Designing a minibinder against a Butyricicoccus YbjN domain-containing protein

The target is a YbjN domain-containing protein from Butyricicoccus, possibly one domain of it: MLSREKLEAYLEKEDIEYHLDEEDPDRILVVFQTKALSNVSLDITILNSRTVLFLSRLPLSVPPEHRAAVCEYITRVNYGVVLGGFEMNLDEGDVNYKIVGALGRENEIDREAFCRLLYLGNSMLDKYAPGILAILYGGKTAAEAYQSFTKSNN

The starting design is a 79-residue minibinder: DDTYTITVSPQRDSNGNLYIVITAIRHRDGNPEVIGTLVIVFDSDGRVIAFLFWRDDDDDDDDDDVVDILRSVRDYFLR

A model of the two together, with the target as the first chain:
Amino acid sequence: MLSREKLEAYLEKEDIEYHLDEEDPDRILVVFQTKALSNVSLDITILNSRTVLFLSRLPLSVPPEHRAAVCEYITRVNYGVVLGGFEMNLDEGDVNYKIVGALGRENEIDREAFCRLLYLGNSMLDKYAPGILAILYGGKTAAEAYQSFTKSNN
Amino acid sequence: DDTYTITVSPQRDSNGNLYIVITAIRHRDGNPEVIGTLVIVFDSDGRVIAFLFWRDDDDDDDDDDVVDILRSVRDYFLR
Repeated sequence: MLSREKLEAYLEKEDIEYHLDEEDPDRILVVFQTKALSNVSLDITILNSRTVLFLSRLPLSVPPEHRAAVCEYITRVNYGVVLGGFEMNLDEGDVNYKIVGALGRENEIDREAFCRLLYLGNSMLDKYAPGILAILYGGKTAAEAYQSFTKSNN
Repeated sequence: DDTYTITVSPQRDSNGNLYIVITAIRHRDGNPEVIGTLVIVFDSDGRVIAFLFWRDDDDDDDDDDVVDILRSVRDYFLR
């Protein structure tokens, strides 16, 4: 059964520090480190009895002059993505990786399934945020960044 | 026969974040080629919010010592 208490137990078994949002106890806040990003904020929200949201946030906003290129870059990346996806608020420059867990009649998410979703957004940011940074700060076009950062890791 | 240049370019983005671009360039037969790049991004409070290292060469072993300089700079800021 999907519940905040079950998700907390899973996080504790992973030895992950977390906080409950003061205004919404169904919103769990986690901060991760990745190779490229010092702080990635992960929000885990129980939207209803059958829906859990995992939202991993890029810790900087995309400047206005780079939003079109980043939009193209994440569109190229998303075409090959099977679970979740990158999204950007074009008016503010916020970039997130968003995963929605839609549960069946039993409202069940086991620990293995939870952990898969828990780590996926940070893994996707770790892999593809370098391309975003290359656009913002490295003089790359969206196509160049996609080619450079989707083939291999550094 | 190869020579190398490392450039350091501090800049600000339009959101006011300071960023430092450190580029390793190989000069071969008069042709410059970027072989590695390190970017370090700071917020307005001076905290590191992102850092990125990538290689642009084809894993040429001769470049490894120069690319390792960029890794050492990254590691300094990770502390």

Nothing here is measured in an experiment: the structures and all effects on binding are computed predictions.

The site combines a helical surface bearing target P130, L133 and Y137 with the target stretches K35 to S38 and P59 to E65. The binder's fourth strand pairs its backbone with target A36 and S38, and lays A50 and L52 against target L133. Binder D13, Y19, V39 and V41 gather around target Y137. Each trial alters the template, meaning the best design so far, and is judged against it.

What does S14Y/Y19M do? Predicted binding is weaker. In the template, binder S14 hydrogen-bonds from a loop to target E65, and Y19 on the second strand rests against target Y137. The variant cannot be placed reliably, so the cost could lie in crowding the loop, removing the strand's aromatic ring, or both.

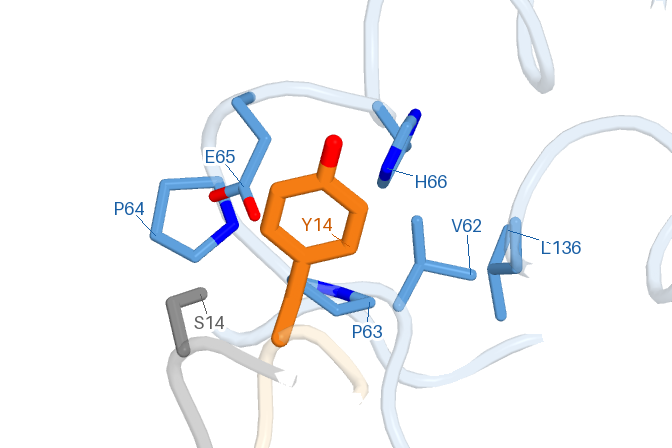
S14Y overlaid on the template pose near target P63 and E65, with the old side chain gray, the new one orange and target residues blue. Here and below, any dashes link polar atoms that lie close in one sampled model; some don't hold up in repeat predictions, and the text doesn't count them.

How about L52F/W54S, on the fourth strand? The modelled interaction gets weaker. Binder L52 ordinarily touches target P130 and L133, while W54 reaches target G138 and F149. One side chain grows and the other shrinks, but without a trustworthy pose neither can be singled out.

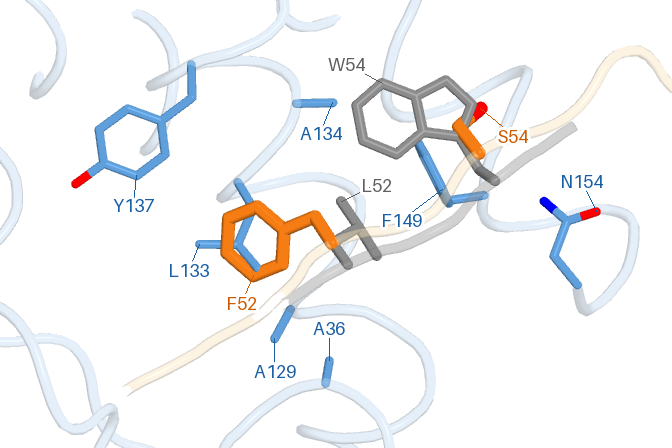
L52F/W54S overlaid on the template pose near target L133, A134 and F149.

What happens with Y19R alone? Predicted binding weakens. A flexible, charged side chain replaces the ring beside target Y137. Its new contacts are uncertain, but both trials at this position are consistent with a preference for aromatic packing.

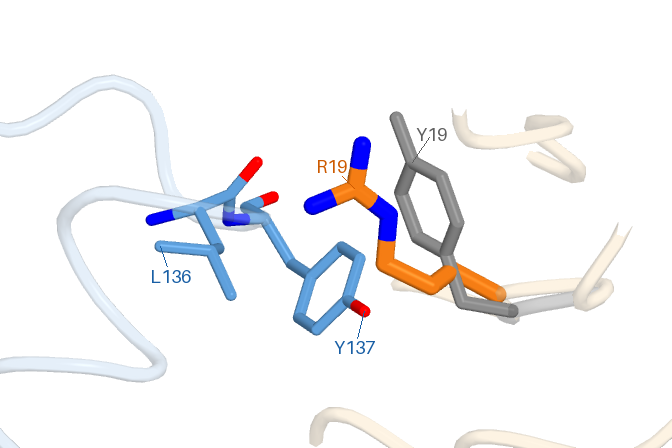
Y19R overlaid on the template pose beside target L136 and Y137.

Where does F51Y/W54N lead? Predicted binding stays about the same. Binder Y51 keeps the contact with target K35 and the backbone bond to A36, and adds packing against A36, while binder N54 gives up the tryptophan's contacts. A gain may offset a loss, or both may matter little here. Neither swap is kept.

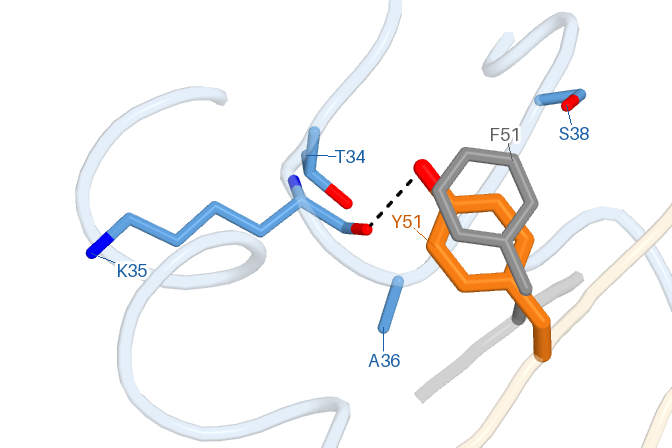
F51Y beside target K35, A36 and S38.

What if R55Q/D56N removes two charges? The modelled interaction is essentially unchanged, and the template stays. Binder position 55 has no lasting contact either way. The salt bridge from binder D56 to target K140 disappears, as does the packing of binder F51 against target K35, suggesting that neither is essential.

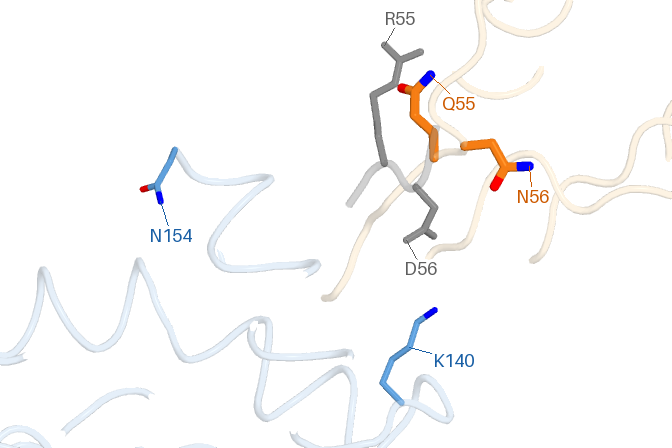
R55Q/D56N near target K140 and N154.

How does the hydrophobic pair V41M/L52I fare? Predicted binding holds level, so it is not adopted. The binder sits differently, however: M41 meets target P59 and L60 in place of Y137, and binder I52 touches target P59, L60, A129 and L133. The new nonpolar contacts appear to be a roughly even trade.

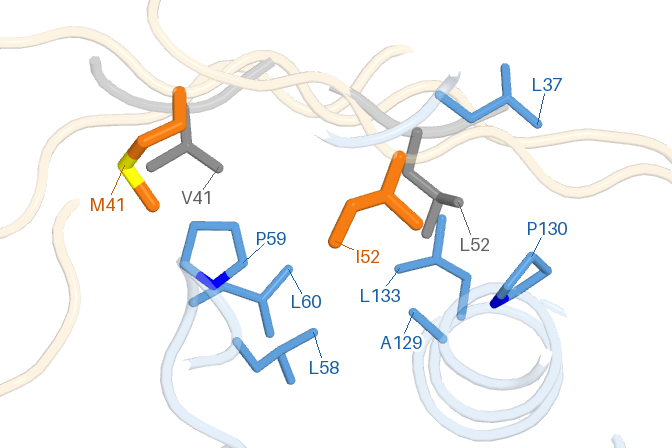
V41M/L52I near target P59, L60 and L133, with the old binder overlaid on the new pose.

What comes of A50E? The modelled interaction gets much weaker. Binder A50 points its methyl group from the fourth strand at target L133. No dependable pose emerges for glutamate, which probably brings too much bulk and charge to a nonpolar spot.

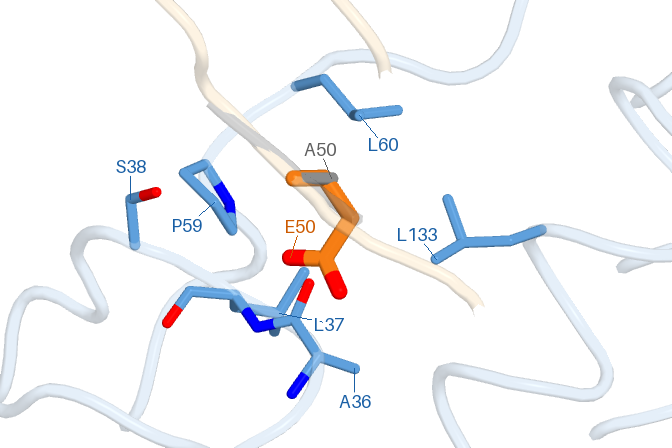
A50E overlaid on the template pose among target L37, L60 and L133.

Does V48M, in the loop before that strand, make a difference? Predicted binding hardly moves, and valine stays. Both residues hydrogen-bond to target S38 through their backbone, which plausibly leaves some freedom in the side chain.

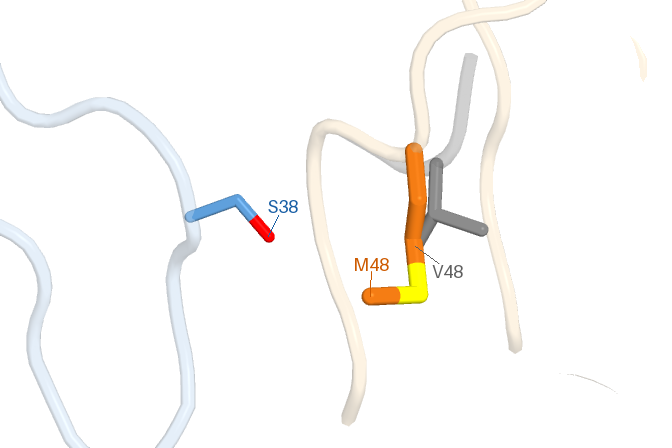
V48M beside target S38.

What about I49T/L52E? Predicted binding is far weaker. Binder I49 normally pairs with the backbone of target S38 and leans on L60, while binder L52 covers target P130 and L133. The variant's placement is unresolved. Lost hydrophobic contact or a buried charge could be responsible, and the trial cannot separate them.

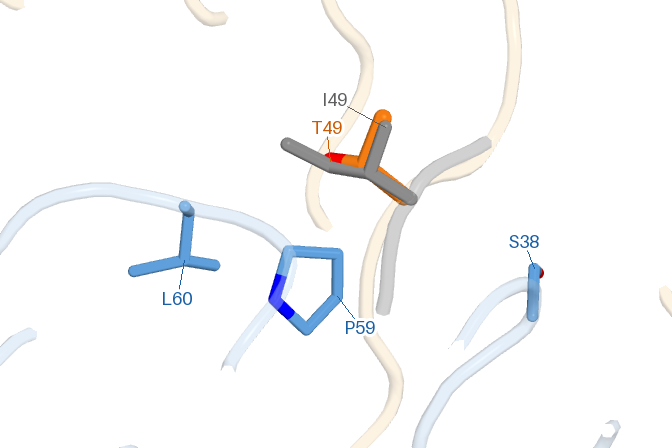
I49T overlaid on the template pose near target S38, P59 and L60.

How does a different ring, F51H, behave? The modelled interaction weakens. Binder F51 lies along target K35 and pairs with the backbone of A36. Histidine is smaller and more polar, but it yields no credible pose, so contacts cannot explain the loss.

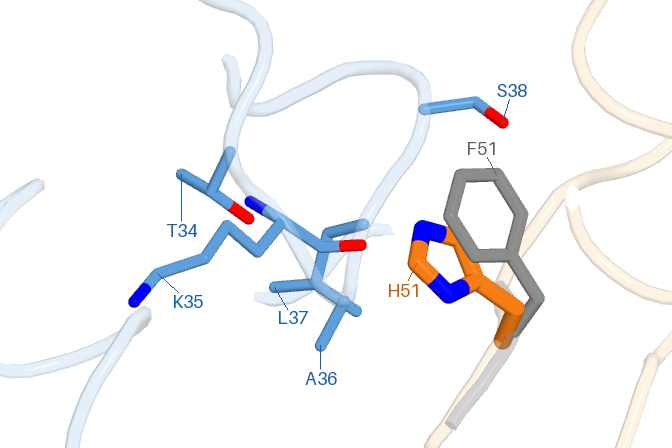
F51H overlaid on the template pose near target K35 and A36.

And V39I/R55T? There is no appreciable change in predicted binding. On the binder's third strand, I39 meets target Y137 just as valine does, and binder position 55 still has no steady partner. The starting design remains the template.

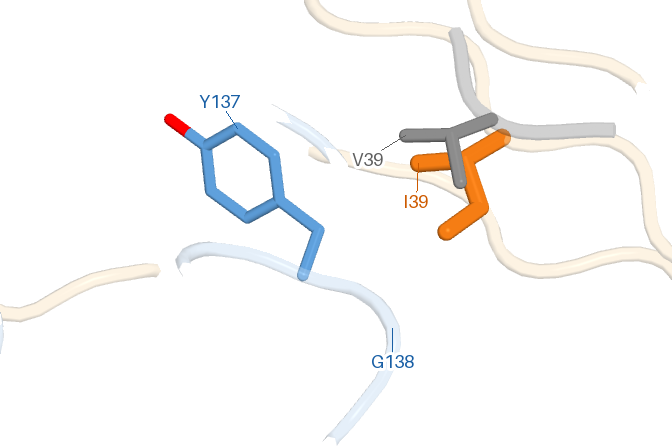
V39I beside target Y137 and G138.

What follows from F51N/L52T, two smaller polar residues on the fourth strand? The modelled interaction gets much stronger, and this becomes the template. Binder N51 keeps the backbone pairing and trades packing against target K35 for hydrogen bonds to the backbone of K35 and A36. Binder T52 still touches target P130 and L133 and adds a hydrogen bond to the P130 backbone. Short polar groups may suit these positions because they can reach backbone partners, though neither swap is tested alone.

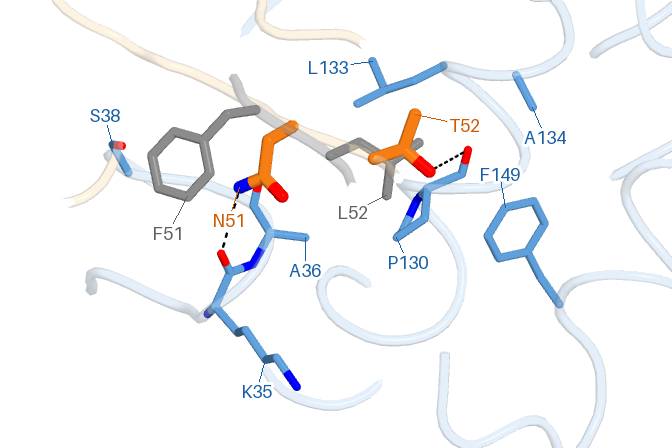
F51N/L52T with target K35, A36, P130 and L133.

What does W54Y do in this setting? Predicted binding is much weaker. In the new template, binder W54 spans target A134, G138, K140 and F149, whereas the tyrosine variant has no reliable placement. The smaller ring may fail to cover that patch. Since W54N is tolerated alongside F51Y in the starting design, any need for tryptophan seems to depend on its neighbours.

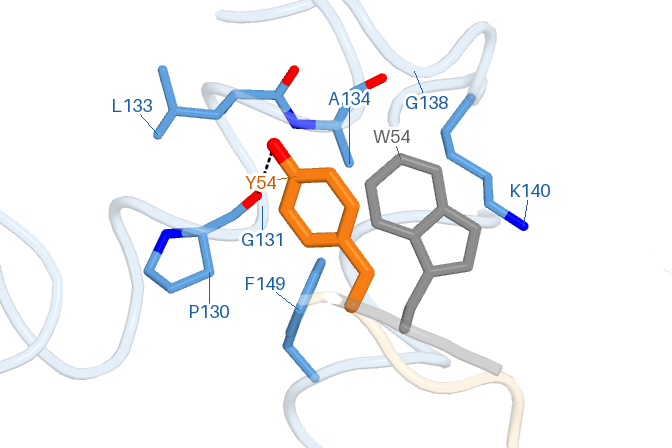
W54Y among target A134, G138, K140 and F149.

Does one more carbon, V21L on the second strand, matter? Predicted binding is stronger, and the swap is carried forward. Both valine and leucine only graze target Y137, so the contacts offer no clear reason for the gain.

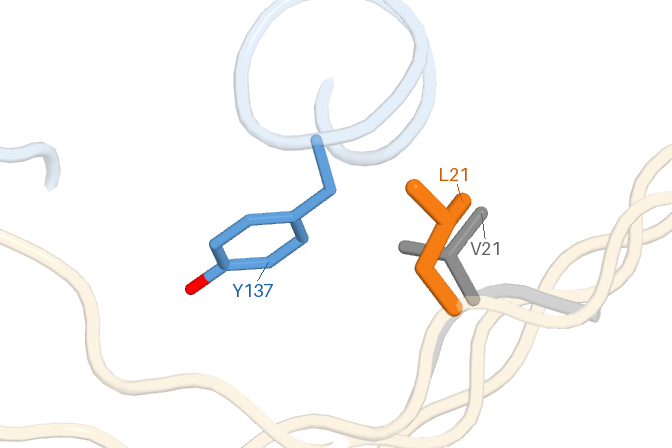
V21L near target Y137.

What does N17R/V39I bring? The modelled interaction gets stronger, and both swaps join the template. On the second strand, binder N17 only brushes target L60 and Y137, whereas the longer arginine settles against L60. Binder I39 keeps the contact with target Y137. The gain comes despite losing a hydrogen bond from binder N15 to target S61 and the one from binder T52 to target P130. Arginine is the likelier contributor, given the neutral result of V39I/R55T, but no trial isolates it.

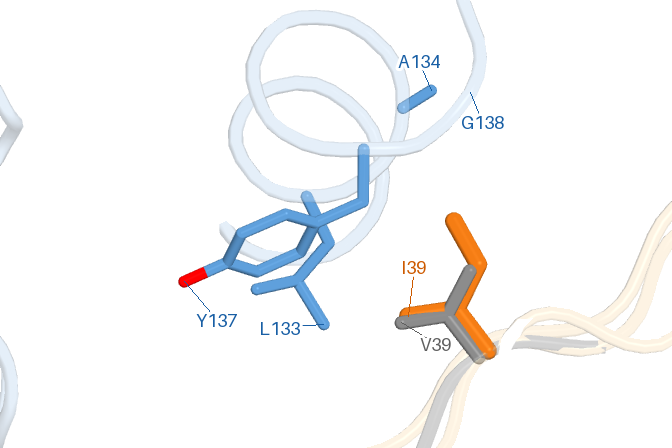
V39I near target L133, A134 and Y137.

How does P10H/V48I compare? Predicted binding is weaker, so the pair is dropped. Binder position 10, on the first strand, has no stable target contact before or after, and I48 retains the backbone bond to target S38. Binder N15 even regains a hydrogen bond to target S61. These contacts leave the decline unexplained.

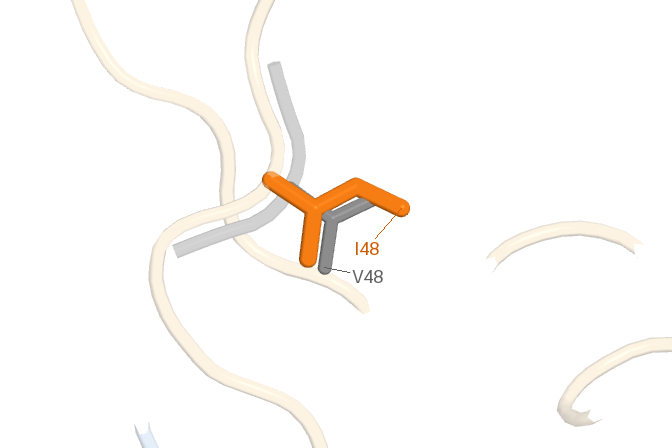
V48I, with no target residue near enough to draw.

What is the effect of P32A, on the third strand? The modelled interaction stays much as it is, and proline remains. Neither residue engages the target steadily, which fits the lack of change.

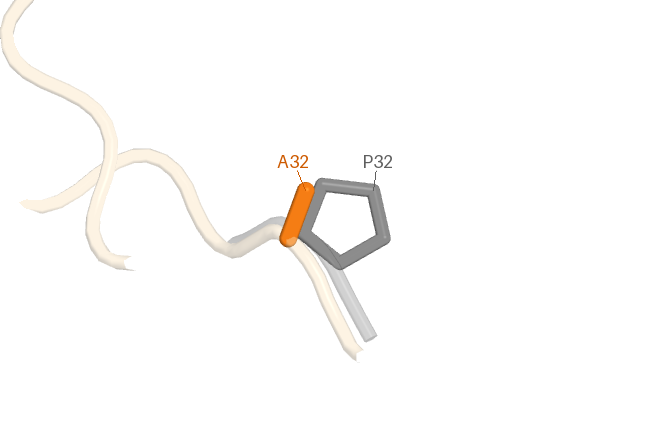
P32A, with no target residue within drawing range.

What happens with D13L/N15G? Predicted binding becomes far weaker. Binder D13, on the first strand, touches target P63 and Y137 and hydrogen-bonds to Y137; leucine keeps only the Y137 packing. Binder N15 touches target P63 and bonds to the S61 backbone; glycine does neither. Between them, binder S14 also loses its bond to target E65, suggesting that this stretch works as a connected polar unit.

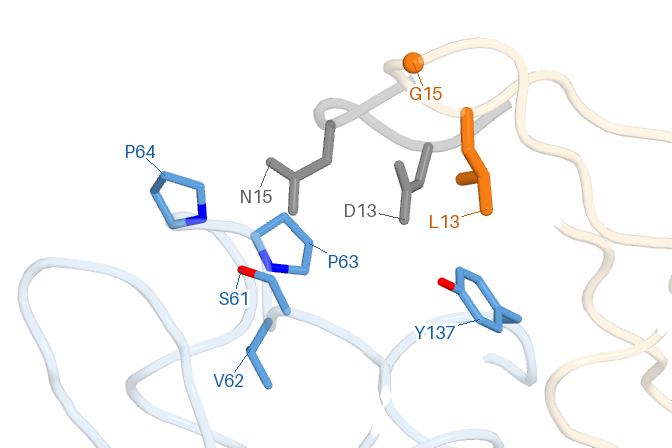
D13L/N15G near target S61, P63 and Y137.

The best design overall carries N17R/V21L/V39I/F51N/L52T and has a confidently modelled interface, with much stronger predicted binding than the start: DDTYTITVSPQRDSNGRLYILITAIRHRDGNPEVIGTLIIVFDSDGRVIANTFWRDDDDDDDDDDVVDILRSVRDYFLR

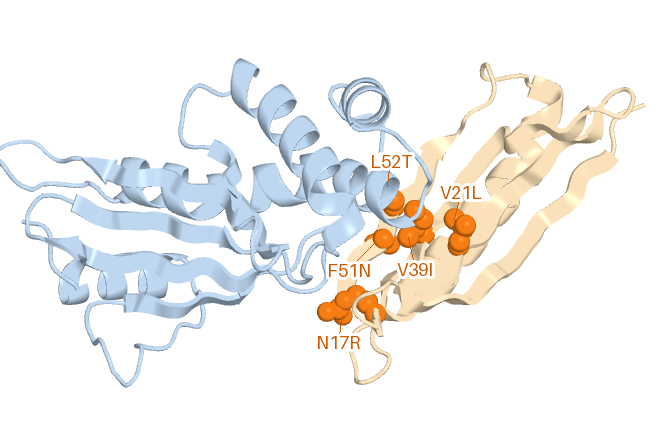
The whole final complex, with the target pale blue, the binder pale orange and side chains that differ from the start as orange spheres.

So what does this target want from a binder? The predictions favor a strand that pairs with the backbone of target A36 and S38 through binder positions 51 and 49. Along it they favor hydrophobic I49, small A50 against target L133, and the short polar pair N51 and T52, accompanied by the broad ring of W54 over target A134 and F149.

Around target Y137, they favor an aromatic residue at binder position 19 and aliphatic ones at 21, 39 and 41. Binder R17 rests on target L60, while polar D13, S14 and N15 hydrogen-bond to target Y137, E65 and S61 respectively.

The predictions count against glutamate facing target L133, arginine at binder position 19, histidine at 51, tyrosine at 54 once N51 and T52 are present, and removing the polar side chains at 13 and 15 together. Binder positions 32, 55 and 56 appear more forgiving, at least for the swaps tried.